User: What chemical problem does this site on bacterial arsenate reductase pose for a nanobody?

Target sequence: MKLYGIPNCNTVKKARTWLTKNHIDIPFHDFKKQGVSEELLKAWLKQVNWEKLVNRQGTTWRQLPDEAKAAVCDESSAIRLMLEKSSVIKRPVLEMDGKIILGFDEAIYQTLFRTK

Starting nanobody: EVQLLESGGGLVQPGGSLRLSCAASGFTSDSGLSSWVRQAPGKGPEWVSGIIEPFDKIYYARSVEGRFTISRDNSKNTLYLQMNSLRAEDTAVYYCAKSLTIVPGLDDDSFLHRGQGTLVTVSS

Backbone model:
């Protein structure tokens, strides 16, 4: 299991706080410090559409020029953007048994980590 | 392409039972979420129960735990909700929802489809 994101993000903080409170110790991958590989993104995009993985509600997307936004129209162009600007990637991403969970919801996390 | 059809709603007395069905067509994935969502008059949508398909794990809202049971029949592509010990506060339109990804939140685009809903009224 691994958690991916940017540690300053409020949603990532909520997820990490919940994990700590519940005594769940899993590795954290910081997009900014450790980077993002094309291989990783391709593996994730087998599971989710690129439109779900690119955070078009965030500041990084909104600050893009209109031409750059328009250029993101398929999986290949989305990968190029996410490699160049990792802050556009929806976060956190929880990886468990080769599957990914996008974002944080307390009920979903409680269900996923329930020992019983 | 993908269609979800809820059925089994109706009028029932408090303490009664109903079984909701959701017939699904046009999808072939066993990934993501399969869930029941309800919306009471004048209120926002509420998750009732769901199956986290890749992990075969079931969640229930606290308000329905112990009274409602979610199940599915993969051979019929059908999701069920058995509702027992019904209360007036369970009155709502019940929707089944399917997402191809595990994305939390009711306000999210995690719901790729939901049906027209089936009305459950619990009243004496």
């Amino acid at each position: 299991m691994k958690l991916y994101g940017i540690p300053n993000c409020n949603t990532v903080k909520k997820a990490r706080t919940w994990l700590t409170k519940n005594h769940i110790d899993i590795p954290f991958h910081d997009f900014k410090k450790q980077g993002v590989s094309e291989e990783l993104l391709k593996a994730w995009l087998k599971q989710v559409n690129w439109e779900k993985l690119v955070n078009r509600q965030g500041t990084t997307w909104r600050q893009l020029p209109d031409e750059a936004k328009a250029a993101v129209c398929d999986e290949s162009s989305a990968i190029r953007l996410m490699l160049e600007k990792s802050s556009v990637i929806k976060r956190p991403v929880l990886e468990m048994d080769g599957k990914i969970i996008l974002g944080f919801d307390e009920a979903i996390y409680q269900t996923l980590f329930r020992t019983k | 392409e993908v269609q979800l059809l809820e059925s089994g709603g109706g009028l029932v007395q408090p303490g009664g039972s109903l079984r909701l069905s959701c017939a699904a067509s046009g999808f072939t994935s066993d990934s993501g979420l399969s869930s029941w969502v309800r919306q009471a008059p004048g209120k926002g949508p509420e998750w009732v129960s769901g199956i986290i398909e890749p992990f075969d794990k079931i969640y229930y809202a606290r308000s329905v735990e112990g009274r409602f049971t979610i199940s599915r029949d993969n051979s019929k592509n059908t999701l069920y909700l058995q509702m027992n010990s019904l209360r007036a506060e369970d009155t709502a339109v019940y929707y089944c929802a399917k997402s191809l990804t595990i994305v939390p939140g009711l306000d999210d685009d995690s719901f790729l489809h939901r049906g027209q809903g089936t009305l459950v009224t619990v009243s004496s």

Model: The site mixes nonpolar side chains on a strand and a helix with charged residues and exposed backbone. A binder has to cover the oily surface while leaving polar groups either a partner or access to water. Every structure and outcome here is computed rather than measured, and the rankings reflect a model's prediction of binding. Residues are numbered sequentially along each chain, not by an antibody scheme. Each variant is compared with the parent sequence, meaning the best design up to that point.

User: What does Y59R do in the binder's CDR2?

Model: Tyr59 rests against Ile108 and Thr111 on the target helix. The variant ranks worse, and no reliable binding geometry is predicted. A flat ring probably covers this patch better than a flexible, charged arginine.

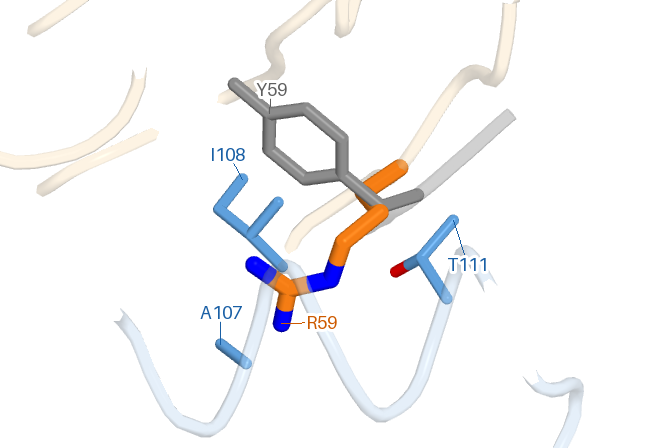
Y59R near target Ala107, Ile108 and Thr111, with the old side chain gray, the new one orange and target residues blue. Throughout, dashed lines are the polar contacts of just the one model drawn; a bond that most other predictions lack is treated as absent in the text.

User: And I58Y, next door?

Model: Ile58 only grazes target Thr111 and Arg114. The ranking is about the same, so the parent sequence stays. Tyrosine is just as peripheral, which suggests that this side chain contributes little.

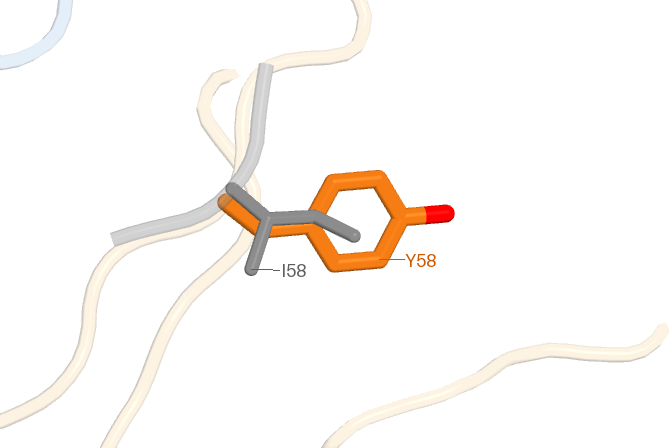
I58Y, with no target residue close enough to draw.

User: What about L100D with D107S in CDR3?

Model: Leu100 brushes target Gln47, and Asp107 has no lasting target contact. The pair ranks better and enters the parent sequence. Neither new residue holds a steady contact. Elsewhere, binder Ile102 gains target Ile108, binder Tyr59 trades that residue for target Ala107, and binder Phe55 loses target Asp97. These shifts do not clearly explain the gain, and neither change can be credited alone.

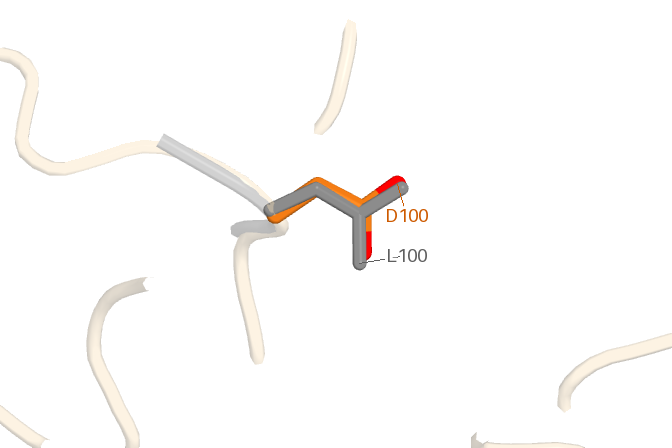
L100D, with no target residue near enough to show.

User: How does K57R with I102V fare?

Model: Lys57 lies against target Thr111 and Leu112, hydrogen bonding to the latter's backbone. Ile102 contacts target Ile101 and Ile108 and pairs its backbone with target Leu102. This variant ranks worse. Arg57 keeps the hydrogen bond, but Val102 loses the packing and backbone pairing, and framework Trp47 leaves target Ile108. The shorter valine may seat CDR3 poorly, though the two changes are not separated here.

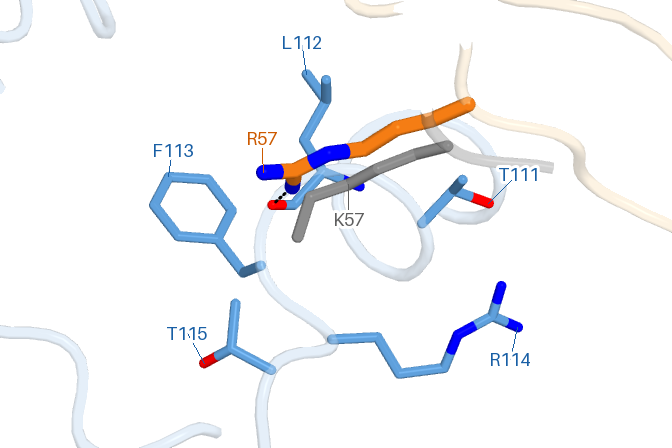
K57R beside the target stretch from Thr111 to Thr115.

User: What happens with F55Y and D100N?

Model: Phe55 in CDR2 nestles among target Met96, Lys99, Ile101 and Leu112, while Asp100 has no steady partner. Together the changes rank far worse, with no dependable placement of the binder. Burying a hydroxyl in that largely nonpolar patch could be costly, but D100N may contribute too.

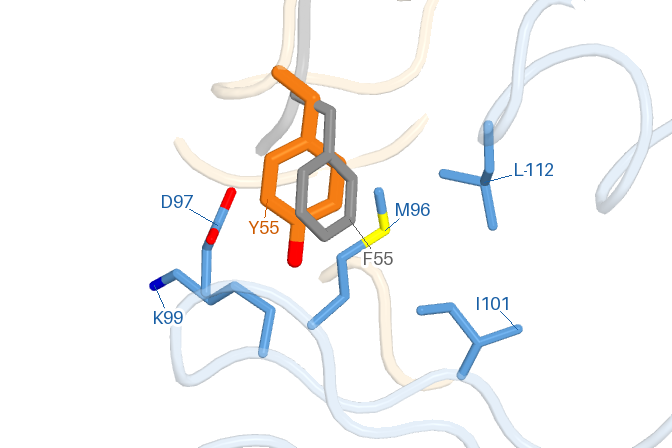
F55Y laid onto the earlier pose, near target Met96, Lys99, Ile101 and Leu112.

User: And K57I?

Model: Lys57 reaches past target Thr111 to the backbone of Leu112. Isoleucine ranks far worse and leaves the complex uncertain. Its side chain cannot donate a hydrogen bond, which probably deprives a target carbonyl of its partner.

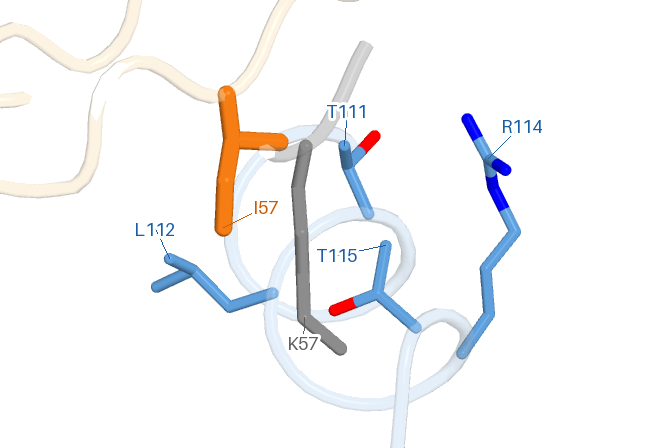
K57I beside target Thr111, Leu112, Arg114 and Thr115.

User: What does F55K do?

Model: Phe55 covers the patch around target Met96, Ile101 and Leu112. The variant ranks far worse, and no convincing complex emerges. Lysine likely fails to replace the ring's broad surface, and it brings positive charge near target Lys99.

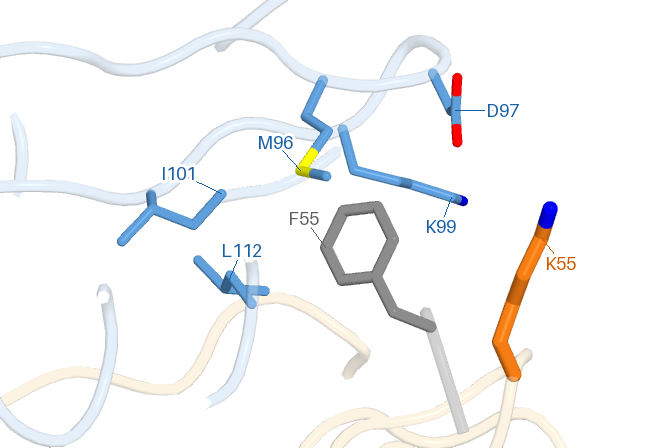
F55K laid onto the earlier pose, among target Met96, Lys99, Ile101 and Leu112.

User: How about F111S in CDR3?

Model: Binder Phe111 leans on target Lys52. With serine, the design ranks worse. Ser111 hardly reaches that lysine and the binder shifts, bringing its Thr101 to target Leu102 and its Ile102 to target Phe104 and Asp105. The ring may help hold the loop in position.

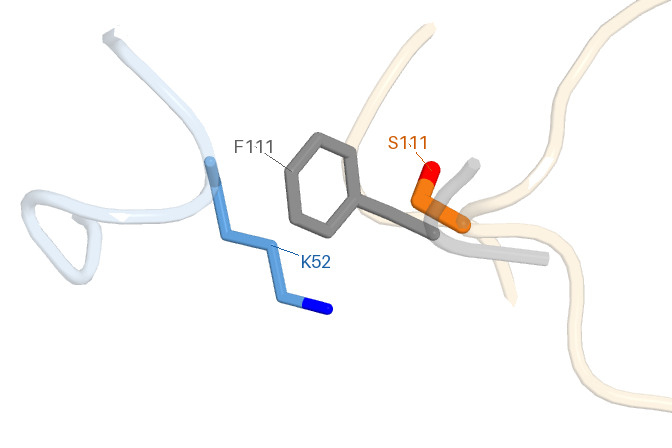
F111S near target Lys52, with the old binder laid onto the new pose.

User: And I52S in CDR2?

Model: Binder Ile52 sits on the target helix at Ile108, Thr111 and Leu112. This change ranks far worse, without a trustworthy binding geometry. A small, polar serine presumably leaves that hydrophobic face poorly covered.

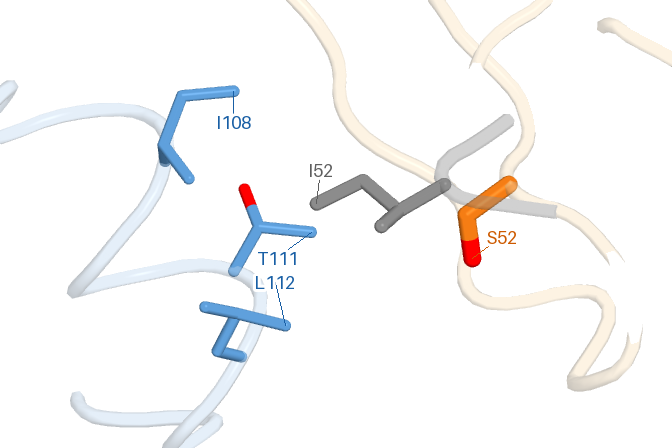
I52S laid onto the earlier pose, facing target Ile108, Thr111 and Leu112.

User: What comes of F55L with P104M?

Model: Phe55 touches target Met96, Lys99, Ile101 and Leu112, and Pro104 in CDR3 lies along the target loop of Gly103, Phe104 and Asp105. The combination ranks worse. Leu55 keeps only Met96 and Lys99, while Met104 leaves the loop and merely skims target Ile108. Both positions lose packing, so either could be responsible.

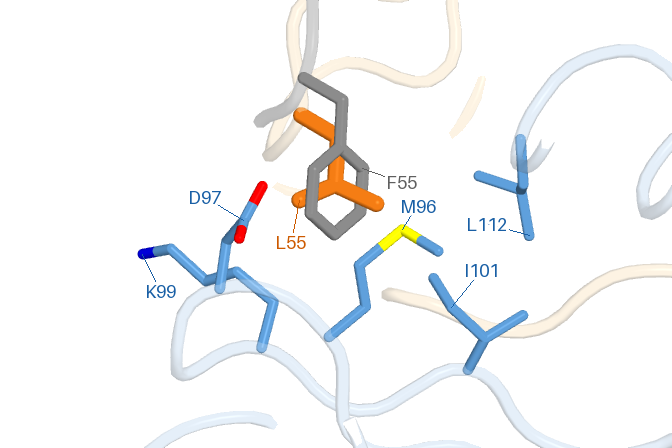
F55L among target Met96, Asp97, Lys99, Ile101 and Leu112.

User: What about K57E?

Model: Lys57 donates a hydrogen bond to the backbone of target Leu112. Reversing the charge ranks far worse, and the binder cannot be placed reliably. Like isoleucine, glutamate lacks a side-chain donor, and its negative charge probably suits carbonyl oxygens poorly.

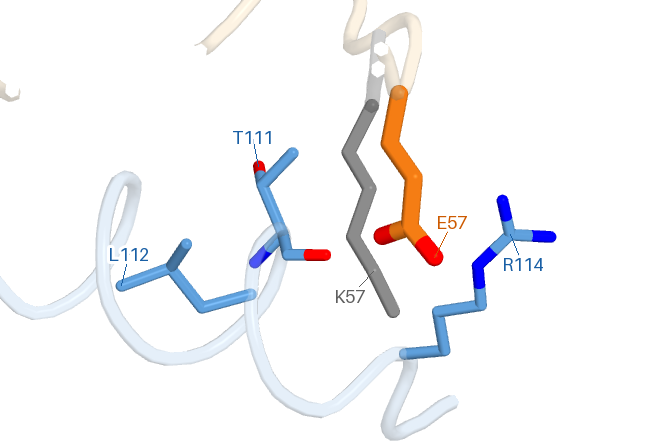
K57E laid onto the earlier pose, near target Thr111, Leu112 and Arg114.

User: How does P104L fare?

Model: Pro104 contacts target Gly103, Phe104 and Asp105. Leucine ranks better and joins the parent sequence. It keeps those contacts, extends to target Ile101, Ile108 and Tyr109, and forms a backbone hydrogen bond with target Leu102. The likely benefit is twofold: its side chain fills the space between strand and helix, and its backbone has the NH that proline lacks.

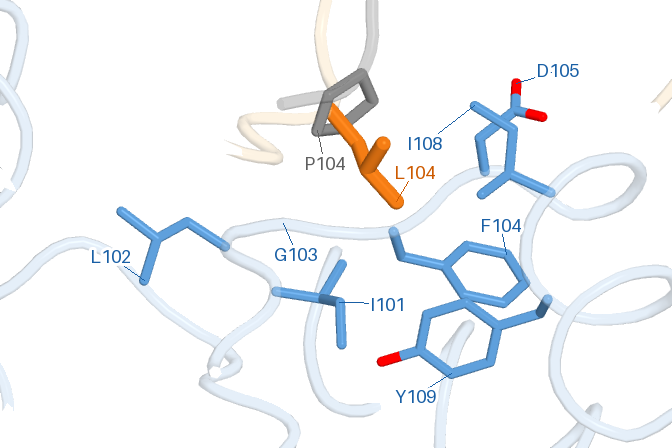
P104L beside target Ile101 through Asp105, Ile108 and Tyr109.

User: And L112D in CDR3?

Model: The binder's Leu112 makes only glancing contact with target Lys52. The variant ranks better and becomes the parent sequence. Asp112 forms a salt bridge with that lysine, the backbone of binder Asp109 hydrogen bonds to it, and binder Val103 and Asp109 settle against target Lys90. A complementary charge probably steadies the loop on this basic patch.

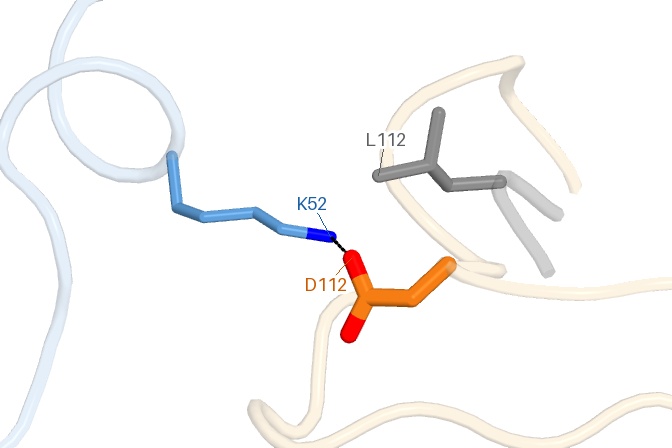
L112D beside target Lys52.

User: What does L104I do?

Model: Leu104 spans target Ile101, the Gly103 to Asp105 loop, Ile108 and Tyr109. Its isomer ranks worse. Ile104 keeps the same partners and the backbone bond, so its own contacts do not explain the drop. Branching nearer the backbone may disturb the loop, since binder Val103 moves from target Lys90 to Lys52 and binder Asp109 loses its hydrogen bond to that residue.

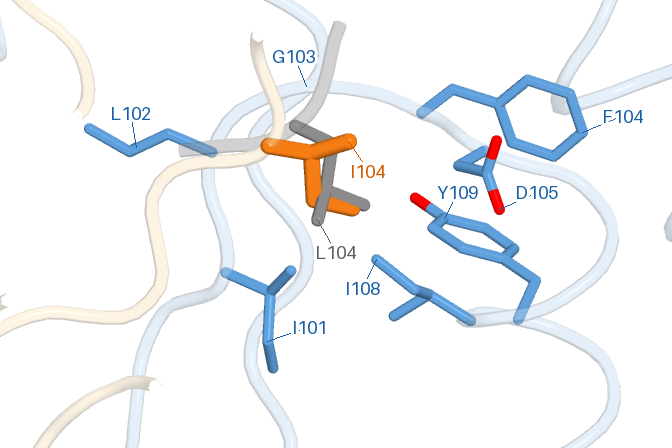
L104I among target Ile101 through Asp105, Ile108 and Tyr109.

User: What about K57R alone?

Model: In this parent sequence, Lys57 touches target Thr111 and bonds to the backbones of target Leu112 and Arg114. Arginine ranks about level, so lysine stays. Arg57 bonds to the backbones of Thr111 and Arg114, suggesting that either long, positive donor serves. That points toward I102V as the liability in the earlier pair, although the parent sequence differs.

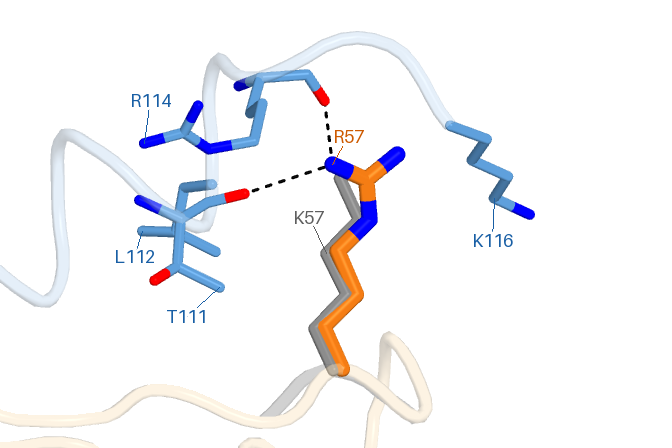
K57R near target Thr111, Leu112, Arg114 and Lys116.

User: And L104I together with F111D?

Model: Leu104 lies between the target's strand and helix, while binder Phe111 now only brushes target Lys52. This pair ranks far worse. Ile104 loses target Tyr109, Asp111 scarcely reaches Lys52, and CDR3 sheds packing on target Lys52 and Lys90. Because L104I alone costs less, F111D appears to add harm, perhaps by removing a ring that supports the loop.

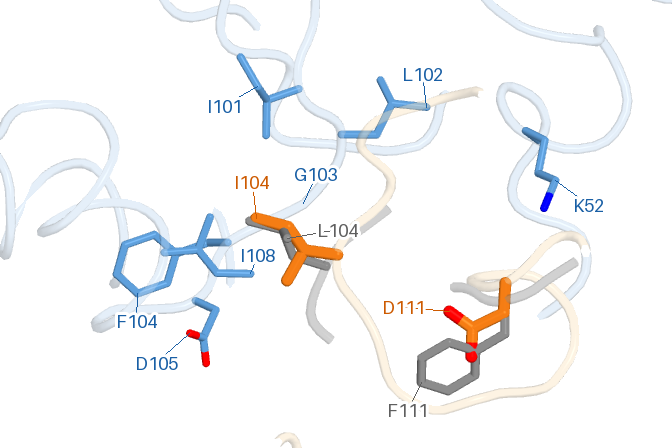
L104I and F111D with target Lys52, Ile101 through Asp105, and Ile108.

User: What happens with F55R and D109W?

Model: Phe55 occupies the patch around target Met96 and Ile101. Binder Asp109 forms a salt bridge with target Lys90 and bonds through its backbone to target Lys52. The variant ranks far worse, with no credible docked arrangement. Putting charge on a nonpolar patch and removing a salt bridge are both plausible causes.

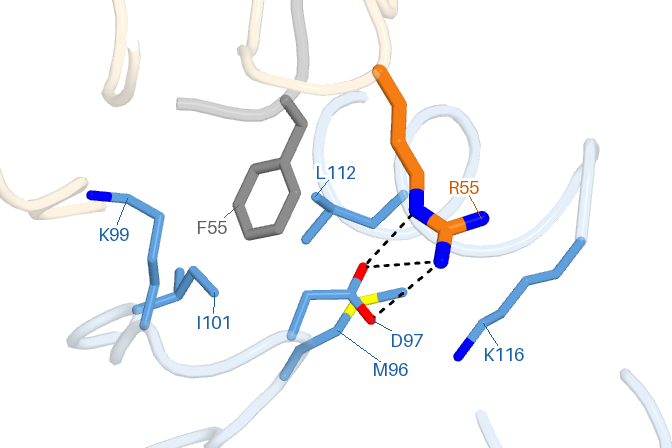
F55R near target Met96, Asp97, Lys99, Ile101, Leu112 and Lys116.

User: How about V103I?

Model: Val103 rests on target Lys90 and Leu102. The ranking is essentially unchanged, and valine stays. Ile103 adds contact with target Lys52 as binder Thr101 loses it, so the effects may cancel.

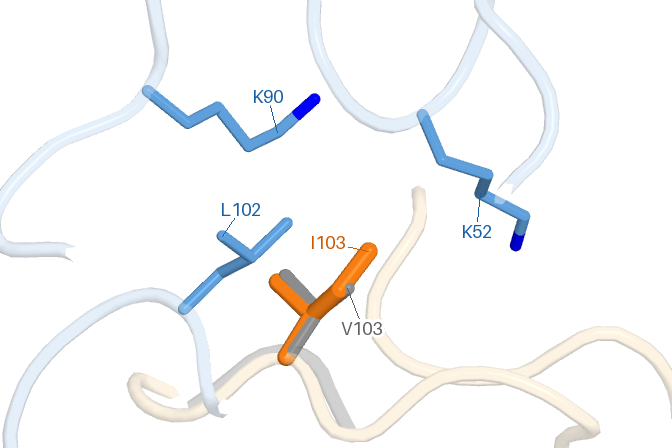
V103I beside target Lys52, Lys90 and Leu102.

User: And D112N?

Model: Binder Asp112 pairs with target Lys52. The neutral amide ranks worse. Asn112 has no lasting target contact, and binder Val103 and Asp109 lose their packing against target Lys90. Since asparagine is nearly the same size, the charge is probably what matters.

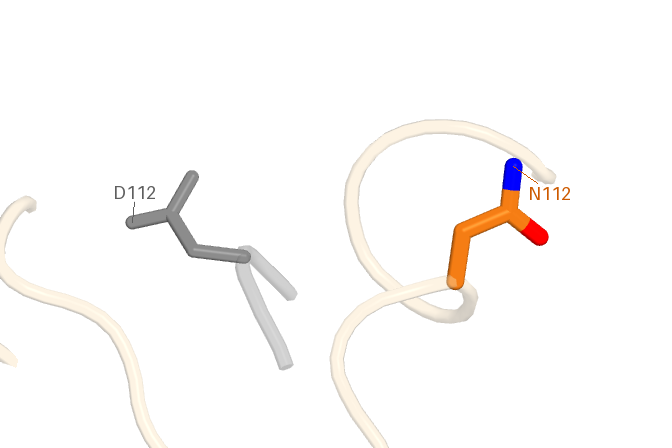
D112N with the old binder laid onto the new pose and no target residue close enough to draw.

User: Which design ranks highest overall?

Model: The one carrying L100D, D107S, P104L and L112D. It ranks far better than the start, and its interface is predicted with confidence.

Its sequence: EVQLLESGGGLVQPGGSLRLSCAASGFTSDSGLSSWVRQAPGKGPEWVSGIIEPFDKIYYARSVEGRFTISRDNSKNTLYLQMNSLRAEDTAVYYCAKSDTIVLGLSDDSFDHRGQGTLVTVSS

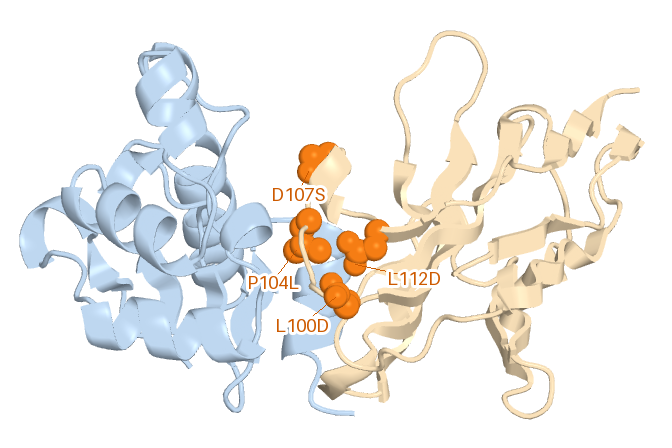
The whole final complex, with the target pale blue, the binder pale orange and side chains that differ from the start as orange spheres.

User: What does this target want from a binder?

Model: The predictions favor nonpolar cover for the target's strand and helix, supplied by Ile52, Phe55 and Tyr59 in CDR2 alongside framework Trp47. Binder position 57 does best with a long, positive hydrogen bond donor, lysine or arginine, facing the target backbone at the end of the helix.

In CDR3, they favor Ile102 and Leu104, which combine hydrophobic packing with backbone bonds to target Leu102, and either valine or isoleucine at 103. Binder Asp109 and Asp112 match target Lys90 and Lys52, with the more direct evidence for Asp112. Placement of the acid matters, because neighboring position 111 fares best as phenylalanine.

They disfavor charged or small polar residues at the binder's nonpolar anchors, loss of the donor at 57, proline or isoleucine at 104, and loss of the negative charge at 112.